# Side-chain edits in a minibinder designed against Rhodococcus RelE

Target, the addiction module toxin RelE from Rhodococcus (possibly one domain of it): MAIEIEEEEPKKVYYVGSCEKDIKKFPTDVADDIASAIDMVAHGEEPDDFKPMKSVGAGVYEIRERDGDTWYRVFYVAKLGDTVYVLHAFRKNQNKTPPKDLATGQQRYKLAVQLAAGE

Starting design, a 90-residue minibinder: HNNGNDEEAAALAAGMNEEEYEETLMFLYEVMGMFINSILAGSPYREELIRLLEDFTEFLAAILENSGLATEDDEEYAEDVREFIEELRQ

The predicted pose of the binder on its target:
Amino acid sequence: MAIEIEEEEPKKVYYVGSCEKDIKKFPTDVADDIASAIDMVAHGEEPDDFKPMKSVGAGVYEIRERDGDTWYRVFYVAKLGDTVYVLHAFRKNQNKTPPKDLATGQQRYKLAVQLAAGE
Amino acid sequence: HNNGNDEEAAALAAGMNEEEYEETLMFLYEVMGMFINSILAGSPYREELIRLLEDFTEFLAAILENSGLATEDDEEYAEDVREFIEELRQ
Repeated sequence: MAIEIEEEEPKKVYYVGSCEKDIKKFPTDVADDIASAIDMVAHGEEPDDFKPMKSVGAGVYEIRERDGDTWYRVFYVAKLGDTVYVLHAFRKNQNKTPPKDLATGQQRYKLAVQLAAGE
Repeated sequence: HNNGNDEEAAALAAGMNEEEYEETLMFLYEVMGMFINSILAGSPYREELIRLLEDFTEFLAAILENSGLATEDDEEYAEDVREFIEELRQ
């Protein structure tokens, strides 16, 4: 008889605002890679290409995916309880984060904090 | 050059520790984001908001230049907002 140690449950994933719809508009391969990266985060693992985004909020990180010369970015926060909040997904044609996308991420970070506090 | 905001920012930045720097940056990012969102939403105060955004951008740039704590991402943001402002004025 084998005794297995119970594994930790993955976090829930919550897409803030239009984020899920926006990701679905990306090329299929990119959307699939983003979904896999978010799933890794939900299981307590690190995505292949991510970095901190303090300008969006405390504990916010950015997943980076590429399709040819086009970059896709996804802001998320995973430290707010048992939920990974996916804040904003956008594409960019240069290696900079447009101010409007940073501003959107900031708004949704505040909403995620409120949602987590209401749990 | 001879901008009073630059001298005030330099004095403030020179005394900042990492915590003060992070708090200042988070505040500036938040306020500037509110201006950007209001402009994009079609605020009747568009011209005033653009001037405020420009003033805050130059204050941020001076903090970055004088703190010794600036990251490349922080500096790129300031440059990106300057480009955004130029686009708004076309």

The site examined on the target comprised helical residues from Pro99 to Lys110, the preceding loop from Asn95 to Thr97, a second loop between Met53 and Ala58, and Lys51 on a strand. All structures and effects on binding were computed by a predictive model, not measured. Each mutant was made from, and compared with, the best design up to that point, called the working design.

## 1. Binder Glu79 and Asp80

With tyrosine in place of Glu79 and phenylalanine in place of Asp80, the mutant was predicted to bind less strongly than the starting design. The edits exchanged acids on helix 4 for aromatic rings. Neither design had a reliable placement on the target, so no contact could account for the decline, and the edits were dropped.

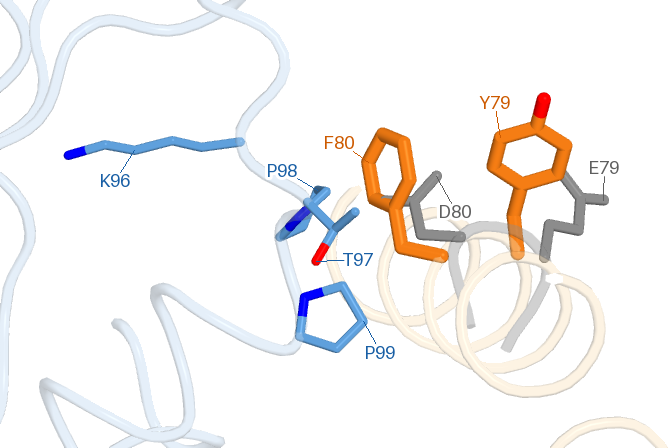
Tyrosine and phenylalanine in place of binder Glu79 and Asp80, beside target Lys96 to Pro99, with old side chains gray, new ones orange and target residues blue. The close-ups each come from a single predicted structure, whose polar contacts are dashed; only those that persist from model to model count as bonds in the text.

## 2. Binder Asp74

For the binder carrying tryptophan in place of Asp74, predicted association was disfavored relative to the starting design. This edit also replaced a helix 4 acid with a bulky ring. The binding geometry stayed uncertain, leaving the cause open, and Asp74 was retained.

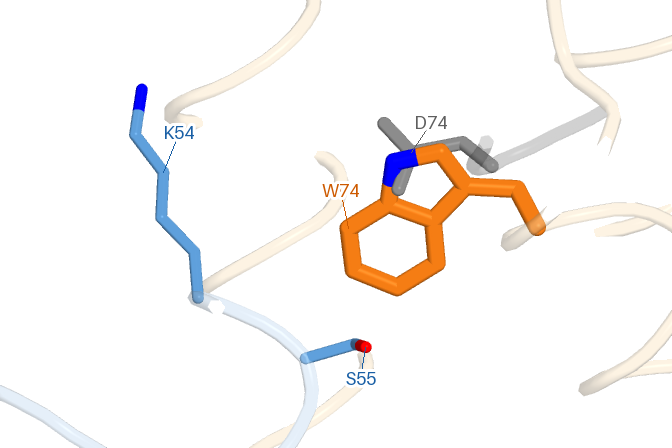
Tryptophan in place of binder Asp74, with target Lys54 and Ser55.

## 3. Binder Met26

The model suggested that histidine in place of Met26 hindered recognition of the target. A flexible, nonpolar side chain on helix 2 became a more polar ring, but without a dependable complex the loss could not be traced to a contact. The starting sequence remained the working design.

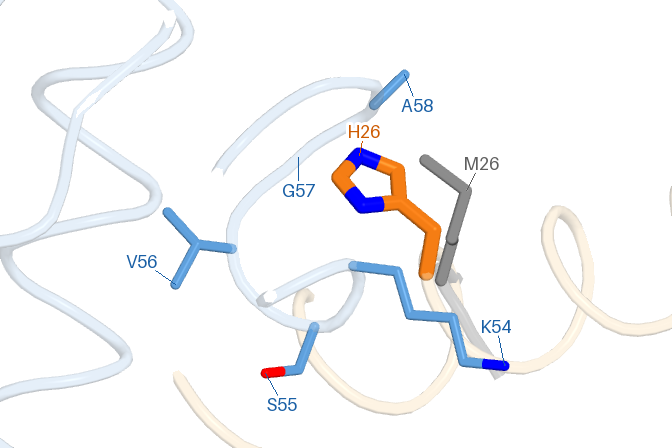
Histidine in place of binder Met26, with target Lys54 to Ala58.

## 4. Binder Glu30 and Asp80

With aspartate in place of Glu30 and serine in place of Asp80, the modelled interface was plausibly more stable. The binder now settled into a defined position. Asp30, on helix 2, formed a salt bridge with target Lys110, while Ser80, on helix 4, packed against target Lys96 and Pro99.

The shorter acid may have placed its charge better, and a small neutral residue may have sat more easily against the proline ring. Neither edit was tested alone, so the credit could not be divided. Both entered the working design.

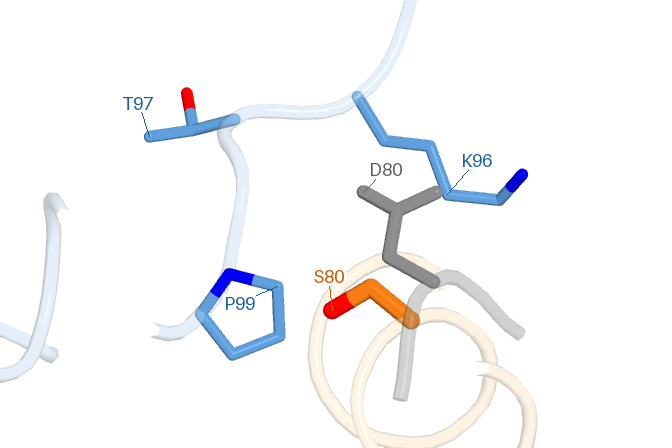
Serine in place of binder Asp80, with target Lys96, Thr97 and Pro99.

## 5. Binder Val81

The mutant with tyrosine in place of Val81 seemed, in the prediction, to bind more strongly than the working design. On helix 4, valine had packed against target Pro99, and tyrosine kept that contact while also reaching target Leu102. A flat ring probably covered this nonpolar patch better than a short, branched side chain. Tyr81 was carried forward.

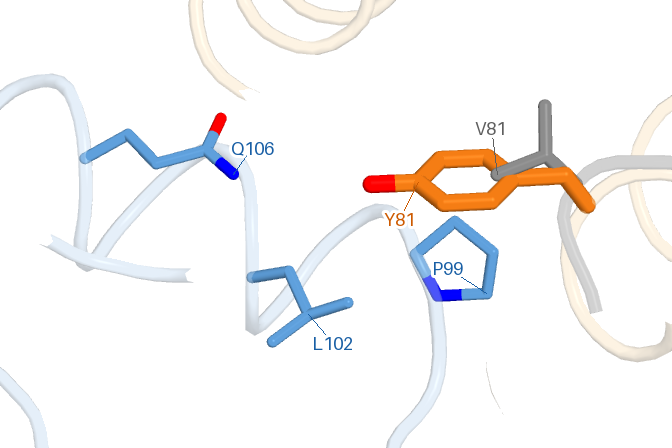
Tyrosine in place of binder Val81, with target Pro99, Leu102 and Gln106.

## 6. Binder Ile36 and Phe84

With valine in place of Ile36 and tryptophan in place of Phe84, computed association was strongly disfavored. Both positions still met target Pro99, and Val36 kept the contact with target Ala103. Elsewhere, binder Ser80 lost its packing on Pro99, while binder Asp74 gained a salt bridge to target Lys54 and binder Tyr77 gained packing on target Thr97.

Shrinking one side chain and enlarging the other may have disturbed the fit around the proline, although the responsible edit was not isolated. Both were discarded.

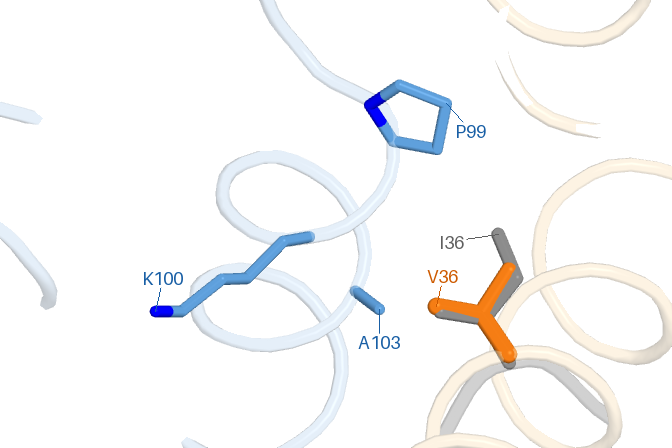
Valine in place of binder Ile36, with target Pro99, Lys100 and Ala103.

## 7. Binder Gly33 and Glu79

The model suggested that glutamate in place of Gly33, together with leucine in place of Glu79, severely hindered recognition. Gly33, on helix 2, had grazed target Ala103 and Gln106, and Glu79 had lightly touched target Lys96. The mutant could no longer be placed reliably.

Glycine lets helices approach closely, so glutamate may have lacked room, while leucine removed a negative charge near a lysine. Either could have contributed, and neither was kept.

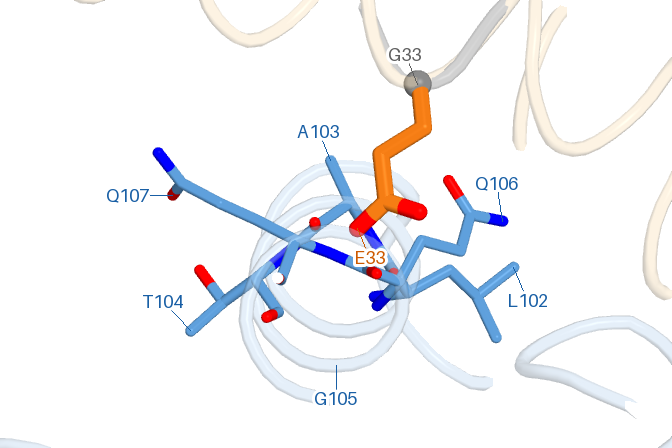
Glutamate in place of binder Gly33, laid onto the earlier design's pose, with target Leu102 to Gln107.

## 8. Binder Asn37

With leucine in place of Asn37, the predicted interface was about as stable as before. The asparagine, on helix 2, had packed on target Ala103 and hydrogen-bonded to its backbone. Leucine gave up the bond but packed on both Ala103 and target Gln107, and binder Asp30 gained packing on target Lys110. The extra packing may have offset the lost bond. Asn37 stayed.

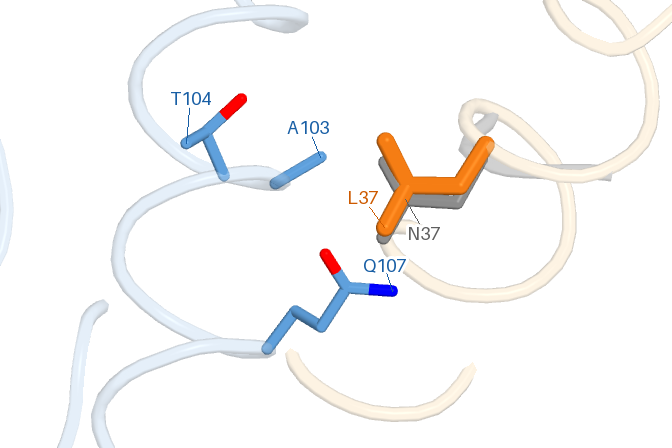
Leucine in place of binder Asn37, with target Ala103, Thr104 and Gln107.

## 9. Binder Tyr81

The mutant with histidine in place of Tyr81 was expected to bind about as strongly as the working design. Histidine held on to target Pro99 but not target Leu102. At target Lys54, packing by binder Glu22 gave way to packing by binder Tyr29 and a salt bridge from binder Asp74.

A ring against the proline may therefore have mattered more than reaching Leu102, though the changes at Lys54 could also have compensated. Tyr81 was retained.

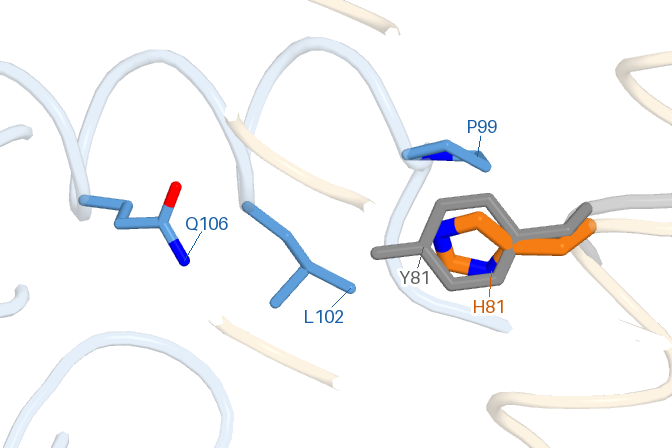
Histidine in place of binder Tyr81, with target Pro99, Leu102 and Gln106.

## 10. Binder Leu25

For the binder carrying methionine in place of Leu25, predicted association was favored over the working design. Neither residue at this helix 2 position made a persistent contact with the target, so the contacts did not explain the gain. An indirect effect on the binder's own packing was possible. Met25 joined the working design.

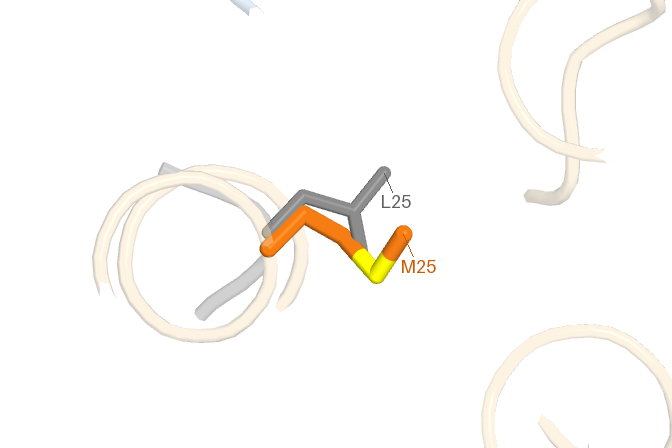
Methionine in place of binder Leu25, with no target residue near enough to be drawn.

## 11. Binder Asn37

The model suggested that leucine in place of Asn37, now alongside Met25, left recognition essentially unchanged. The hydrogen bond to the backbone of target Ala103 was again exchanged for packing on target Gln107, with packing on Ala103 preserved. The position appeared to tolerate either chemistry, and the working design kept asparagine.

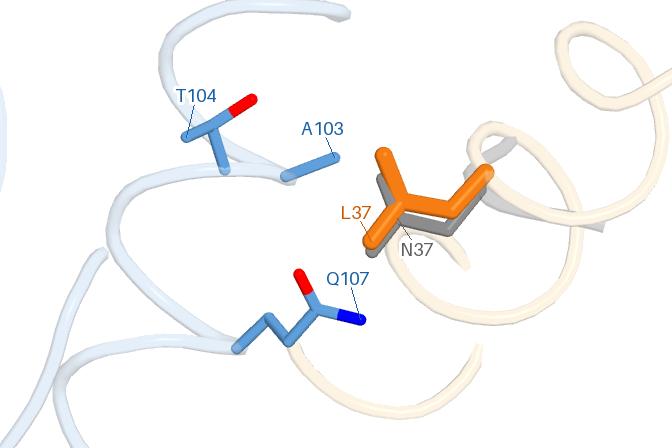
Leucine in place of binder Asn37, with target Ala103, Thr104 and Gln107.

## 12. Binder Asp30

With lysine in place of Asp30, the modelled interface was much less stable. The salt bridge to target Lys110 disappeared, and the new lysine only brushed target Gln106. Reversing the charge probably turned an attraction into a repulsion. This single edit supported the importance of Asp30, which was retained.

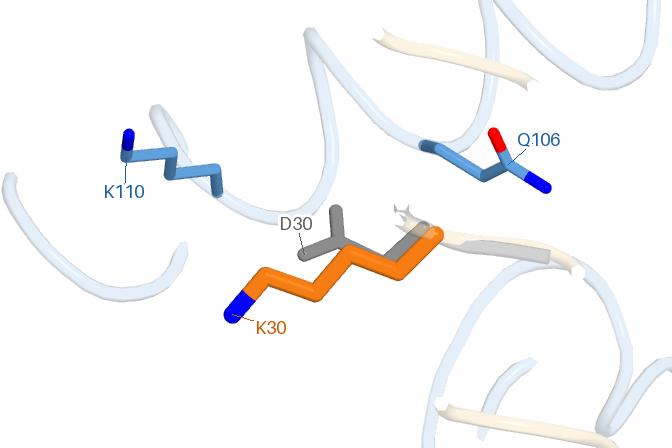
Lysine in place of binder Asp30, with target Gln106 and Lys110.

## 13. Binder Glu76

The mutant with aspartate in place of Glu76 was predicted to bind less strongly than the working design. The glutamate, on helix 4, had packed on target Lys96 and hydrogen-bonded to its backbone. Aspartate preserved the charge and the packing but lost the bond, probably because it was one methylene too short. The edit was dropped.

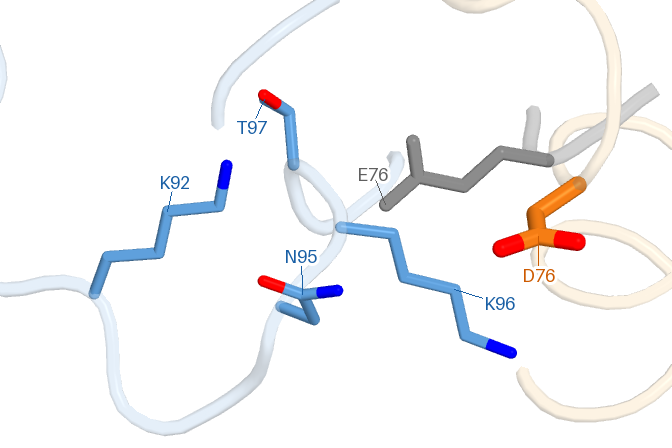
Aspartate in place of binder Glu76, with target Lys92, Asn95, Lys96 and Thr97.

## 14. Binder Asp73 and Phe84

With glutamate in place of Asp73 and tryptophan in place of Phe84, computed association was strongly disfavored. On helix 4, position 73 kept its salt bridge with target Lys51 and position 84 still packed on target Pro99. Binder Met26 gained packing on target Lys54.

These contacts did not explain the loss. Suspicion fell on the bulk of Trp84, which was shared with mutant 6, but it was never tested alone. Neither edit was kept.

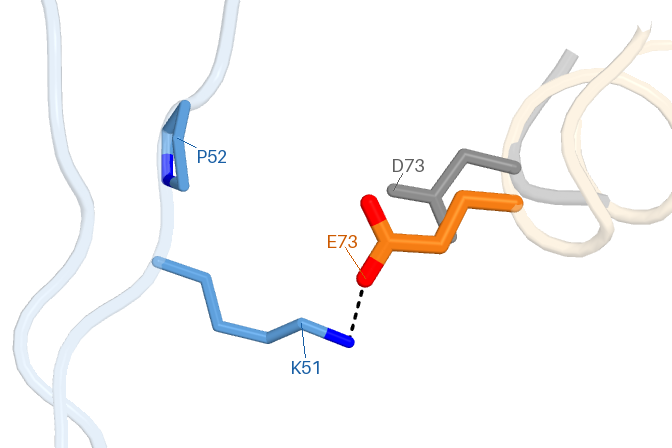
Glutamate in place of binder Asp73, with target Lys51 and Pro52.

## 15. Binder Ile36 and Phe84

The model suggested that valine in place of Ile36 and tryptophan in place of Phe84, now alongside Met25, hindered recognition, though less severely than in mutant 6. Both positions kept their partners. Binder Ser80 again lost target Pro99, this time gaining a hydrogen bond to the backbone of target Thr97. Binder Met26 lost its packing on target Ala58, and binder Tyr29 gained packing on target Lys54.

The repeated loss at Ser80 was consistent with a disturbed fit around the proline. The working design was unchanged.

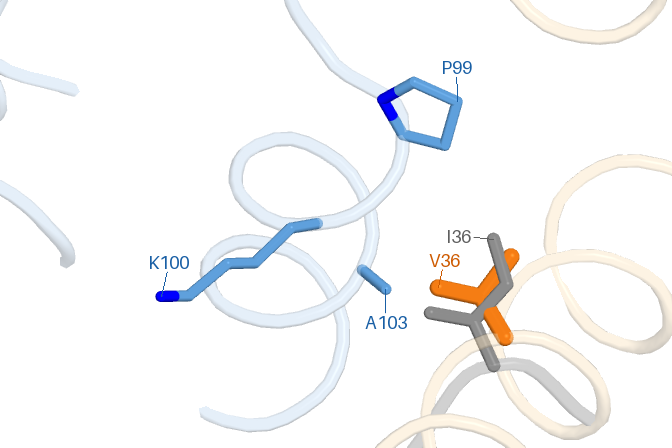
Valine in place of binder Ile36, with target Pro99, Lys100 and Ala103.

## 16. Binder Ala62

With valine in place of Ala62, the predicted interface was plausibly as stable as before. This helix 3 position had no lasting contact with the target in either form, so the added bulk probably had little to act on. Alanine was retained.

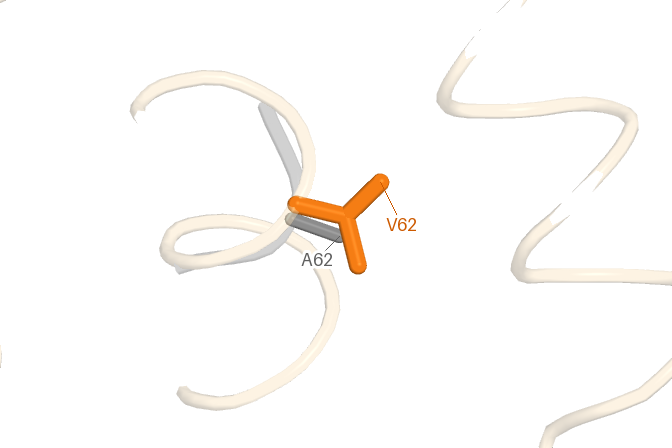
Valine in place of binder Ala62, with no target residue near enough to be drawn.

## 17. Binder Ile36 and Leu40

The mutant with glutamine in place of Ile36 and methionine in place of Leu40 was predicted to bind far less strongly than the working design. On helix 2, Ile36 had packed on target Pro99 and Ala103, whereas Leu40 had made only glancing contact with target Lys100. The mutant had no well-defined placement. A polar amide on that nonpolar patch was the likelier cause, though the edits were not separated. Both were discarded.

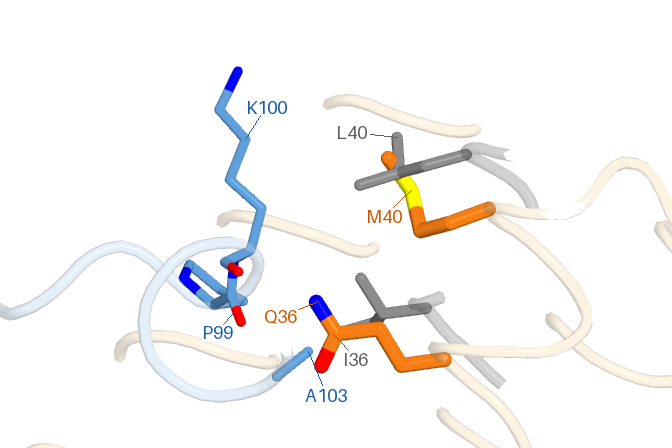
Glutamine and methionine in place of binder Ile36 and Leu40, with target Pro99, Lys100 and Ala103.

## The best design

Mutant 10 was the best overall, differing from the start by Met25, Asp30, Ser80 and Tyr81. It was predicted to bind far better than the starting design, through a confidently modelled interface on helices 2 and 4.

Final sequence: HNNGNDEEAAALAAGMNEEEYEETMMFLYDVMGMFINSILAGSPYREELIRLLEDFTEFLAAILENSGLATEDDEEYAESYREFIEELRQ

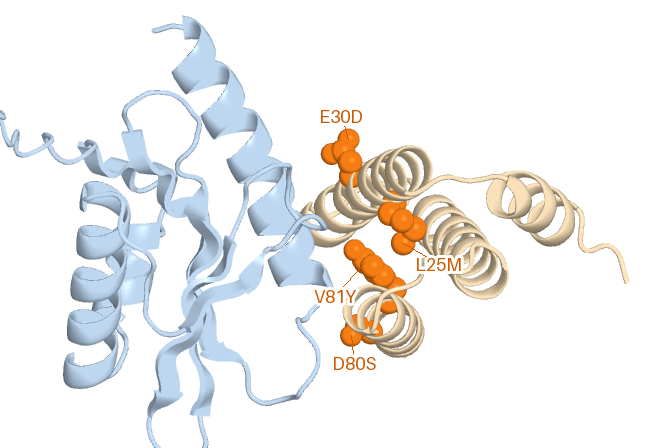
The final complex, with the target pale blue, the binder pale orange and side chains that differ from the start as orange spheres.

## What the predictions favored

The predictions favored close packing around target Pro99, supplied by binder Ile36, Ser80, Tyr81 and Phe84, with Ile36 and Asn37 covering target Ala103. Position 81 suited a ring, either tyrosine or histidine, and position 37 accepted asparagine or leucine. Methionine was preferred to leucine at position 25, for reasons the contacts did not reveal.

Around this patch, the target's lysines were met by acids. Binder Asp30 paired with target Lys110, and binder Glu76 had the length to reach the backbone of target Lys96. The final model also showed salt bridges from binder Glu22, Asp73 and Glu83 to target Lys54, Lys51 and Lys96, respectively, and packing by binder Met26, Tyr29 and Tyr77 along the target loop from Ser55 to Ala58. The individual contributions of these contacts were not established.

The clearest changes to avoid were a positive charge at binder position 30 and a shorter acid at 76. On the weaker evidence of paired edits, the predictions also favored keeping glycine at 33, isoleucine at 36, glutamate at 79, a small residue at 80, and phenylalanine rather than tryptophan at 84.